# Antibody Fv edits against FdxN element excision controlling factor protein

The target is the FdxN element excision controlling factor protein from Leptolyngbya sp. NIES-2104; the sequence may be one domain of it.

Target: MSDRRYRNIILGVLQEIVARFQSTDSVRTVPVFDEAHNQYQILEIGWDESGNRIFQPIIHLELLEGKIWIQENVTDIDLAKELLEWDVDASDIVLGLHSPSLRRFSEYAID

Starting antibody Fv, each chain numbered sequentially from its first residue: VH: EVKLVESGGGLGQPGGSLRLSCATSGFKFDNYNMNWARQPPGKALEWLGFIGSTYNGETTEYSASVKGRFTISRDNSQGILYLQMNTLRAEDSATYYCARTRNFALDYWGQGTSVTVSS VL: DVLMTQTPLSLPVSLGDQASISCRFSQSSEDPDFNNYLEWYLQKSGQSPKLLIYKVSNRASGVPDRFSGSGSGTDFTLKISRVEAEDLGVYYCFQIFGGLFTFGGGTKLEIK

The two are predicted to dock like this:
């Protein structure tokens, strides 16, 4: 049950974020949602004003064993807070982008 | 409304013991790491330690100043945090605060309870 | 040992002045993620501390926009653009250091 509900929450949150980070002529914001493997990513793809390559995940969420892992977030969005506002339990959120030693200083799950 | 209320302060004897309580309400207590801090009269705040949430395995960490003498525990069914203070010393005289951890910060604090250890 | 130094210890001001409080470390944490979680607390006379700034620069709920936090690595600053009477009190920085939470020594903001 939590997997289906949490999958829908992840999709809703990330689709809202994609709408905030609209693509430009030189840099596209691309959702990559693999529901079969529970991998949910937002990519930036393109070239910056100096001609440097942009190819990076800006957000990556995983759904693993009933918990939402925040594996990457280079944005200023507080993704854990967003998930809490969508009624995800703090015990089902893992700050995967942080080391295990740092995770124990938050209200989120260590693993 | 989140509330934290400390109690159990008072006079202690050197080498003696006291137990402080922190009654909580207005949040799901067992989801949060909980902390103790203290402030001697006229001095800076000192973090003493914390106890993890149910999902953090209720593990404890302590500052060096109290490790081995103080024990933090919690009663999740009643929403009460405890500080067992053994082997009291005069330098343990302070106002003691409980605080909730949220997002790596201490976002709510109690009003404090005073402990005086006679010399 | 890593030293956490909060300066100044006392900061006399006139109302309406800008104030600046510094929190400095002798070296960065071995785990650099810890450096991104510096907080500021205000303790007014006779009251318990209250969270003011979290994650270096984010204001807690109800904190006026005249408060701003900044910094990275080993150097962090709290600024008050126009000091008001309700801003008086002792300011503390707070961070995870060596796997433990640690408060700075405090800065008393007071009237000249």
């Amino acid at each position: 049950m939590s997997d289906r509900r949490y999958r829908n929450i992840i999709l809703g949150v990330l689709q809202e974020i994609v709408a905030r980070f609209q693509s430009t002529d030189s840099v596209r914001t691309v959702p990559v949602f693999d529901e079969a493997h529970n991998q949910y990513q937002i990519l930036e793809i393109g070239w910056d004003e100096s001609g440097n390559r942009i190819f990076q995940p800006i957000i990556h969420l995983e759904l693993l064993e009933g918990k939402i892992w925040i594996q990457e977030n280079v944005t200023d969005i507080d993704l854990a807070k967003e998930l809490l506002e969508w009624d995800v339990d703090a015990s089902d959120i893992v700050l995967g982008l942080h080391s295990p030693s740092l995770r124990r200083f938050s209200e989120y799950a260590i693993d | 409304e989140v509330k934290l209320v400390e109690s159990g302060g008072g006079l202690g004897q050197p080498g003696g013991s006291l137990r402080l309580s922190c009654a909580t309400s207005g949040f799901k207590f067992d989801n949060y790491n909980m902390n103790w801090a203290r402030q001697p009269p006229g001095k800076a705040l000192e973090w003493l330690g914390f106890i993890g949430s149910t999902y953090n395995g209720e593990t404890t960490e302590y500052s060096a100043s109290v490790k081995g003498r103080f024990t933090i525990s919690r009663d999740n069914s009643q929403g009460i945090l405890y500080l067992q203070m053994n082997t009291l010393r005069a330098e343990d005289s302070a106002t003691y605060y409980c605080a909730r951890t949220r997002n790596f910060a201490l976002d709510y604090w109690g009003q404090g309870t005073s402990v005086t250890v006679s010399s | 040992d890593v030293l956490m130094t909060q300066t100044p210890l006392s900061l006399p001001v006139s109302l309406g002045d800008q104030a600046s409080i510094s929190c400095r470390f002798s070296q960065s944490s071995e785990d650099p993620d810890f450096n991104n979680y510096l907080e500021w607390y205000l303790q007014k006379s006779g009251q318990s501390p209250k969270l003011l700034i979290y994650k270096v620069s984010n204001r807690a709920s109800g904190v006026p926009d005249r408060f701003s936090g900044s910094g990275s690595g080993t150097d962090f600053t709290l600024k008050i653009s126009r000091v008001e009477a309700e801003d008086l009190g002792v300011y503390y920085c707070f961070q995870i250091f060596g796997g433990l939470f640690t408060f700075g020594g405090g800065t008393k903001l007071e009237i000249k």

Every structure and every outcome below is a computed prediction; nothing here has been measured.

## 1. Light G99W

This edit puts a large aromatic ring in place of glycine at G99, in CDR-L3. The model has no placement of the reference on the target that it can trust, so there are no contacts to state for G99.

The predicted effect is negative, and the reference stays as it is. W99 has no dependable placement either, so the contacts cannot explain the drop.

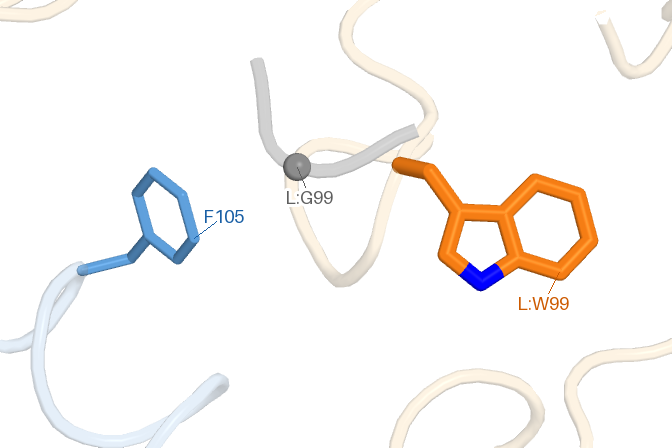
Close-up of light G99W near target F105, with the old side chain in gray, the new one in orange and the target's residue in blue. These views use one predicted model apiece and draw its polar contacts as dashes; the text goes by what most predictions agree on, which may be fewer bonds.

## 2. Light Y37G and light L100I

Y37G, in CDR-L1, removes a whole aromatic side chain. L100I, in CDR-L3, swaps one greasy side chain for another of the same size. Neither old residue has a trustworthy contact in the reference.

The double edit is a poorer predicted binder, and the reference is kept. The pose remains uncertain. Losing the ring at 37 is the more drastic change, but the two edits are not separated here.

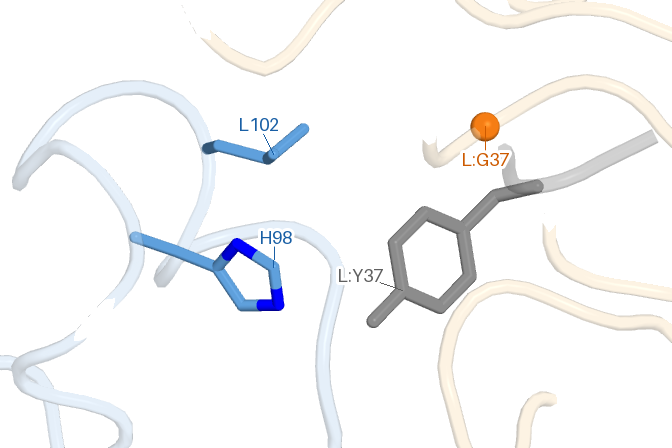
Close-up of light Y37G, with target residues H98 and L102.

## 3. Heavy T101Y, heavy N103S and heavy F104L

All three edits fall in CDR-H3. T101Y adds an aromatic ring, N103S shortens a polar side chain, and F104L trades an aromatic ring for a smaller aliphatic group. The reference still offers no reliable contacts for any of them.

Computed binding goes down, and the reference does not change. With no settled pose before or after, the loss cannot be assigned to one edit or traced to a contact.

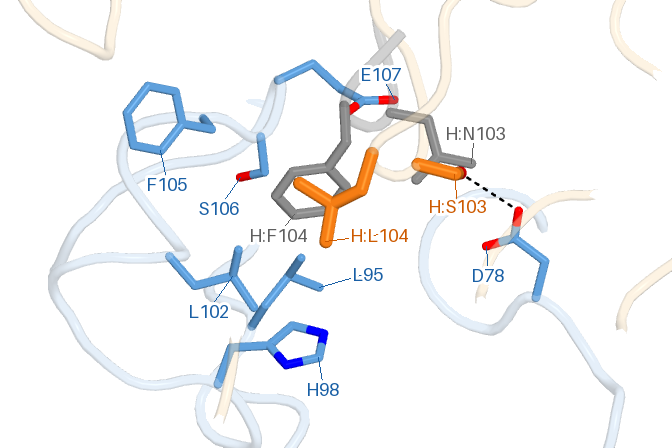
Close-up of heavy F104L and N103S, with target residues D78, L95, H98, L102, F105, S106 and E107.

## 4. Light G99S

Position 99 of CDR-L3 comes up again, this time with a small polar side chain. What G99 touches in the reference is still unknown.

The prediction is essentially level with the reference, which is retained. S99 has no clear placement either. Serine is far smaller than the tryptophan of round 1, which may be why it is better tolerated.

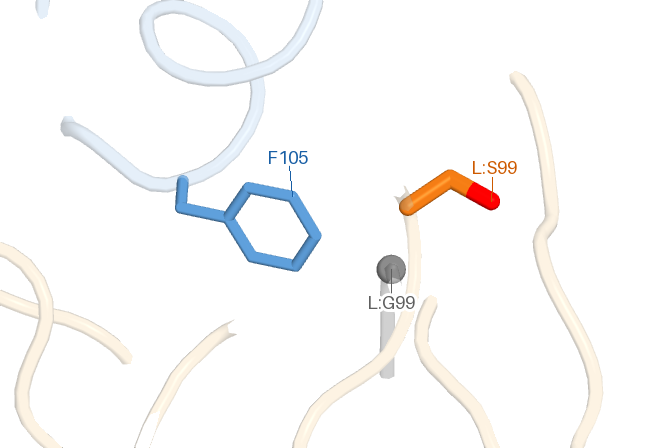
Close-up of light G99S, with target residue F105.

## 5. Heavy S53V

In CDR-H2, this edit replaces a small polar serine with a branched, greasy valine. As before, the contacts of S53 cannot be read.

The predicted effect is positive, and large. The edited design becomes the reference, and the model now places it on the target with confidence. V53 itself has no lasting contact with the target, so the contacts do not explain the gain.

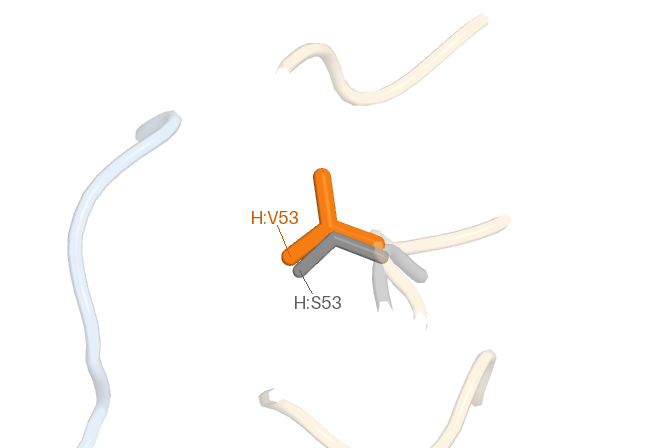
Close-up of heavy S53V, with no target residue close enough to be drawn.

## 6. Heavy Y55H and heavy R102V

Y55, in CDR-H2, lies against target S91, E107, Y108 and A109, and its side chain hydrogen-bonds to the backbone of E107. R102, in CDR-H3, only grazes E107. The edits put a smaller ring at 55 and remove the positive charge at 102.

This pair is expected to be a weaker binder, so the reference holds. H55 keeps the hydrogen bond and touches A90 and S91, but no longer rests against E107, Y108 or A109. V102 still only grazes E107. The smaller ring at 55 probably contributes to the loss, though the share of R102V is unknown.

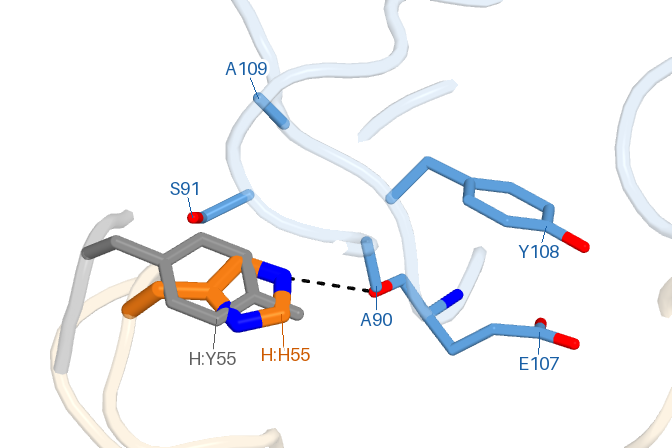
Close-up of heavy Y55H, with target residues A90, S91, E107, Y108 and A109.

## 7. Heavy N56S

N56, in CDR-H2, reaches the loop at the end of the target. Its side chain hydrogen-bonds to the backbone of Y108 and I110 and lies against A109 and I110. Serine is shorter but still polar.

Computed binding falls, and the reference stands. S56 keeps the bond to the Y108 backbone and its contact with I110, but loses the bond to the I110 backbone and the contact with A109. The likely reason is reach: serine is too short to keep them all.

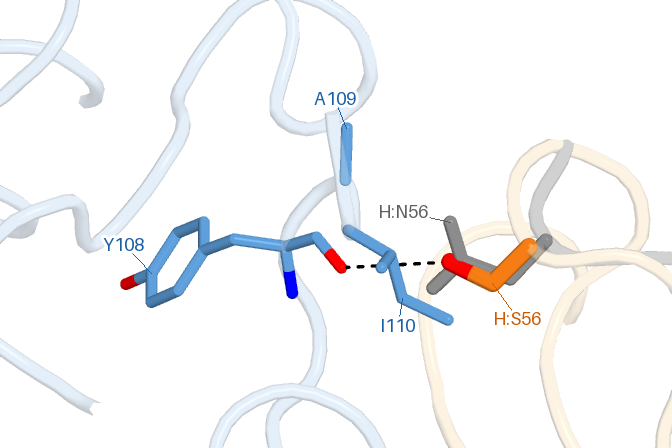
Close-up of heavy N56S, with target residues Y108, A109 and I110.

## 8. Heavy Y32H

Y32, in CDR-H1, has only a marginal contact with target E107. The edit exchanges its phenol ring for a smaller imidazole.

The predicted change is negligible, and the reference is not replaced. H32 touches E107 just as lightly. A residue at the edge of the interface has little to lose, which fits the flat result.

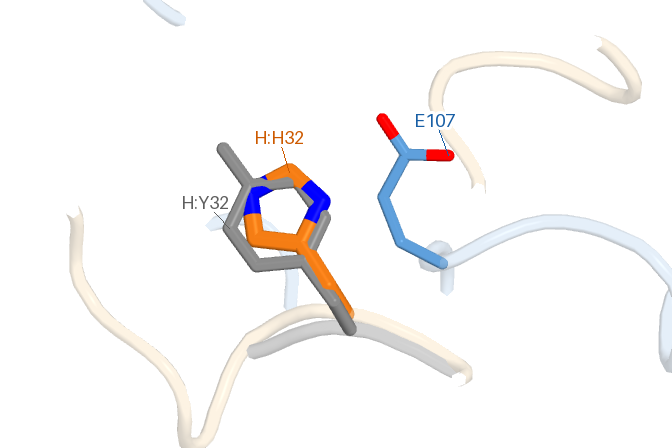
Close-up of heavy Y32H, with target residue E107.

## 9. Heavy N31H, heavy N56K and heavy N103R

Three asparagines change together. N31, in CDR-H1, brushes E107. N56 makes the contacts with Y108, A109 and I110 described in round 7. N103, in CDR-H3, hydrogen-bonds to E107 through its own backbone. The edits bring in an imidazole, a long positive chain and a second long positive chain.

The triple edit is a better predicted binder and becomes the reference. K56 now hydrogen-bonds to the backbone of R103, S106 and Y108 on the target, while heavy R103 bonds to the backbone of D76 and lies against D78. H31 lightly touches L84 and E107. Heavy N33 also shifts, and its backbone now hydrogen-bonds to E107. Longer side chains with positive charge plausibly suit this stretch, which includes acidic D78, but the gain belongs to the three edits jointly.

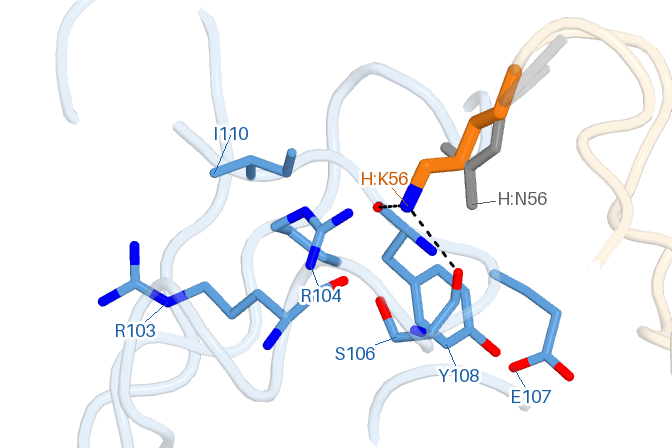
Close-up of heavy N56K, with the old binder laid onto the new pose and target residues R103, R104, S106, E107, Y108 and I110.

## 10. Light D33M

D33, in CDR-L1, hydrogen-bonds to the side chain of target H98 and to the backbone of S99, and it also lies against H98 and L102. Methionine is of useful length but has no charge.

The predicted effect is strongly negative, and the reference remains. M33 keeps only its contact with H98, and light I96 loses its contact with F105. Methionine cannot replace the hydrogen bonds of aspartate, which is the probable cause.

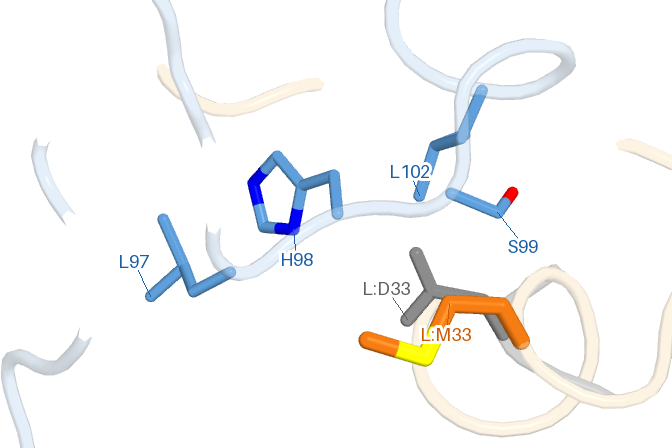
Close-up of light D33M, with target residues L97, H98, S99 and L102.

## 11. Heavy H31K and heavy K56T

Both edits revisit positions changed in round 9. H31 makes slight contact with L84 and E107. K56 hydrogen-bonds to the backbone of R103, S106 and Y108 and rests against Y108. The edits place a lysine at 31 and a short polar threonine at 56.

Computed binding drops sharply, and the reference is unchanged. The model no longer finds a placement it trusts, so no new contacts can be given. Threonine is too short to reach as lysine does, which may matter, but H31K was changed at the same time.

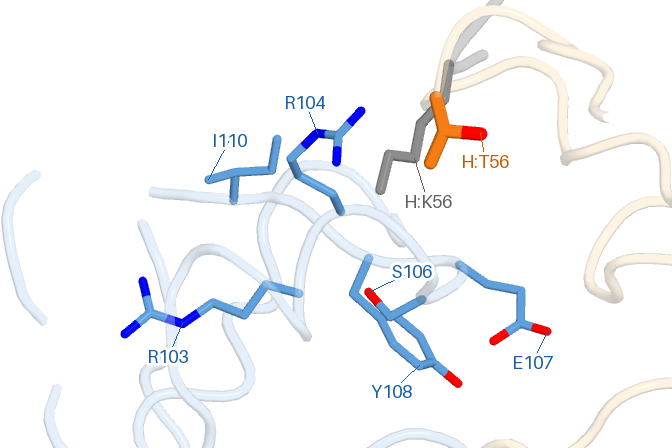
Close-up of heavy K56T, with the variant laid onto the earlier design's pose and target residues R103, R104, S106, E107, Y108 and I110.

## 12. Heavy Y55N, heavy F104D and light Y37W

Y55 hydrogen-bonds to the backbone of A90, E107 and Y108 and lies against those residues and S91. F104, in CDR-H3, is buried against L95, H98, L102, F105 and S106. Light Y37 hydrogen-bonds to H98 and stacks up against H98 and L102. The edits bring a small amide, a negative charge and a larger ring.

This is a far poorer predicted binder, and the reference carries on. The confident pose is lost. A charge in place of F104, among largely greasy neighbors, is a likely contributor, but the edits cannot be told apart.

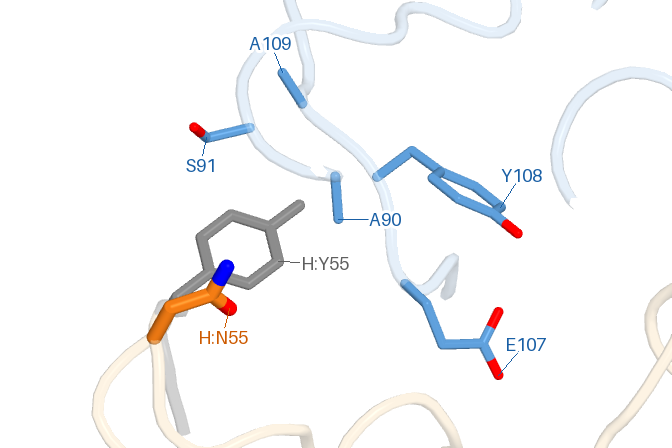
Close-up of heavy Y55N, with the variant laid onto the earlier design's pose and target residues A90, S91, E107, Y108 and A109.

## 13. Light D33T

The edit returns to D33, with its hydrogen bonds to H98 and the S99 backbone and its contacts with H98 and L102. Threonine is still polar, but it is neutral and shorter.

The variant is expected to be a weaker binder, and the reference is kept. T33 retains a hydrogen bond to S99 but loses its contacts with H98 and L102. Polarity alone does not seem to be enough here; the charge of aspartate probably helps.

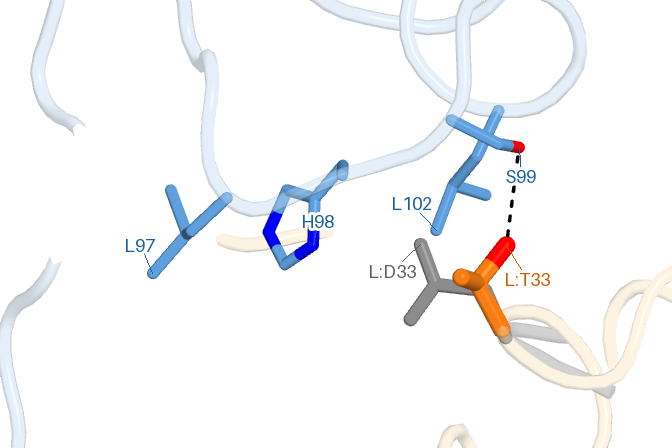
Close-up of light D33T, with target residues L97, H98, S99 and L102.

## 14. Heavy Y32H and light Y37F

Y32 just reaches K81 and E107. Light Y37 hydrogen-bonds to H98 and lies against H98 and L102. Y32H repeats the edit of round 8 on a different background, and Y37F removes only a hydroxyl.

Computed binding goes up, and this design is the new reference. F37 still lies against H98 and L102 but gives up the hydrogen bond, and H32 only skims E107. Light D33 loses its contact with L102, and light I96 its contact with F105. The listed contacts do not explain the gain, and neither edit can claim it alone.

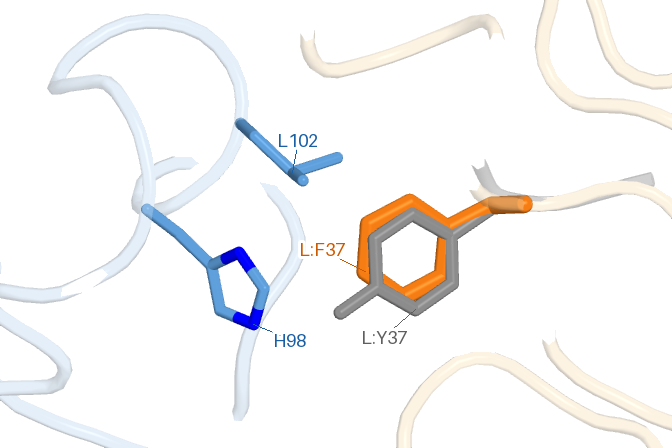
Close-up of light Y37F, with target residues H98 and L102.

## 15. Heavy F104E and light G99D

F104 sits against L95, H98, L102, F105 and S106, while light G99 makes only faint contact with F105. Both edits introduce a negative charge.

The predicted effect is heavily negative, and the reference stays in place. D99 forms a salt bridge with target R104 and touches F105. E104 hydrogen-bonds to H98 but keeps no other packing, and it sits near E107, which is also negative. The lost greasy contacts and the charge repulsion at 104 probably outweigh the new salt bridge.

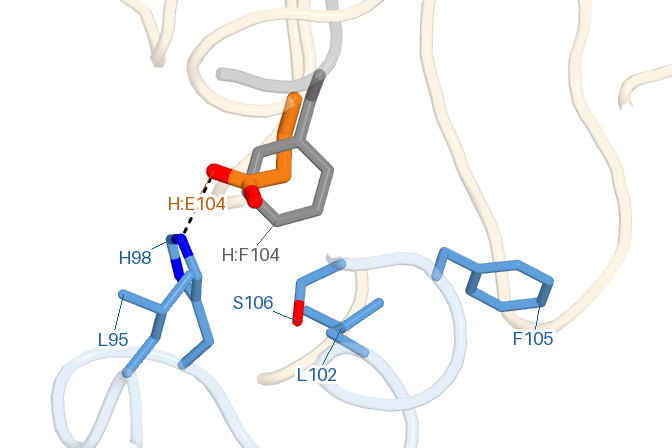
Close-up of heavy F104E, with target residues L95, H98, L102, F105 and S106.

## 16. Heavy F104Y and light D33H

F104 has the same surroundings as in round 15. D33 hydrogen-bonds to H98 and to the S99 backbone. Tyrosine keeps the ring at 104 and adds a hydroxyl; histidine takes away the negative charge at 33.

The pair is a poorer predicted binder, so the reference survives. Y104 gains a hydrogen bond to H98 and keeps most of its packing, but not the contact with L95. H33 merely rests against S99. The lost hydrogen bonds at 33 are a plausible cause, though F104Y may share it.

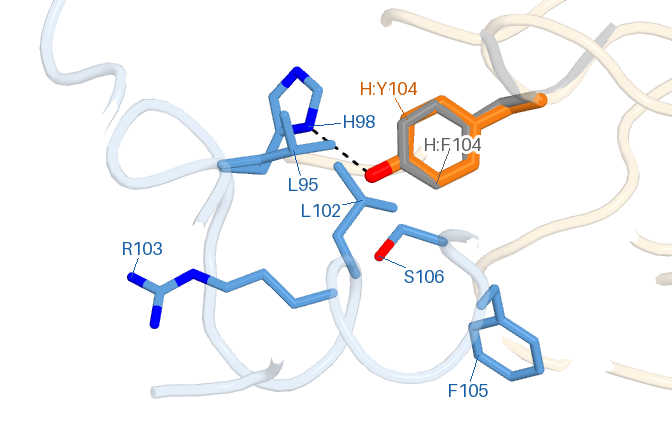
Close-up of heavy F104Y, with target residues L95, H98, L102, R103, F105 and S106.

## 17. Light G98E

G98, in CDR-L3, has no lasting contact with the target. The edit gives it a long, negatively charged side chain.

The prediction barely moves, and the reference is not replaced. E98 finds no stable partner on the target either, which fits the neutral result.

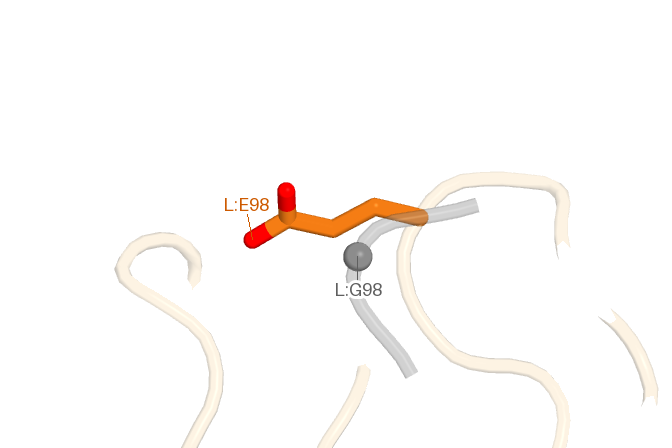
Close-up of light G98E, with no target residue close enough to be drawn.

## The best design

The best predicted binder is the design from round 14. It carries heavy N31H, Y32H, S53V, N56K and N103R, and light Y37F. Its computed binding is far better than that of the start, and its pose is confident.

Final design: VH: EVKLVESGGGLGQPGGSLRLSCATSGFKFDHHNMNWARQPPGKALEWLGFIGVTYKGETTEYSASVKGRFTISRDNSQGILYLQMNTLRAEDSATYYCARTRRFALDYWGQGTSVTVSS VL: DVLMTQTPLSLPVSLGDQASISCRFSQSSEDPDFNNFLEWYLQKSGQSPKLLIYKVSNRASGVPDRFSGSGSGTDFTLKISRVEAEDLGVYYCFQIFGGLFTFGGGTKLEIK

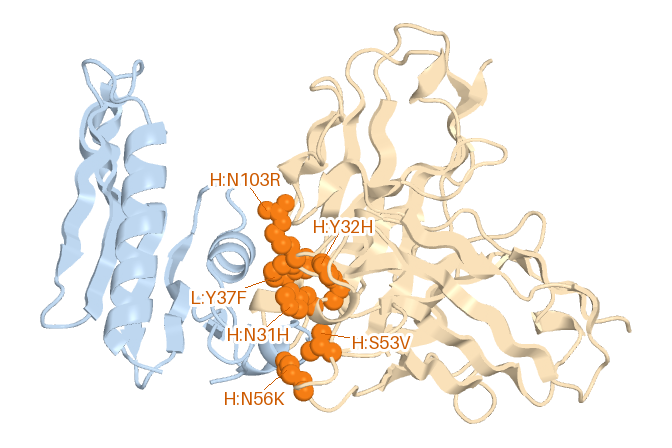
The whole final complex, with the target in pale blue, the binder in pale orange and the side chains that differ from the start as orange spheres.

## What this target wants from a binder

The predictions favor a greasy, aromatic center. Heavy F104 faces L95, H98, L102 and F105, and every replacement tried there (L, D, E, Y) came in a losing set, the acidic ones in the heaviest losses. Always changed in company, it is best left as phenylalanine. Light F34, F37 and F101 add aromatic surface nearby; at 37, phenylalanine appears in a winning pair, glycine and tryptophan in losing sets.

Light D33 is the clearest polar need: M and T each lose on their own. Keep an aspartate there to bond with H98 and the S99 backbone.

Around the target's end loop, heavy Y55 should stay a large aromatic that can also hydrogen-bond. Position 56 favors a long side chain able to hydrogen-bond to backbone: serine loses alone, and lysine is part of a winning set. Heavy R102 and R103 both form salt bridges with D78 in the final model, so positive charge looks suitable there, though no edit isolates it. Valine at heavy 53 brings a large gain on its own, for reasons the contacts leave open.

Avoid acidic side chains at heavy 104 and a bulky tryptophan at light 99. Heavy 32 and light 98 look tolerant, so changes there promise little.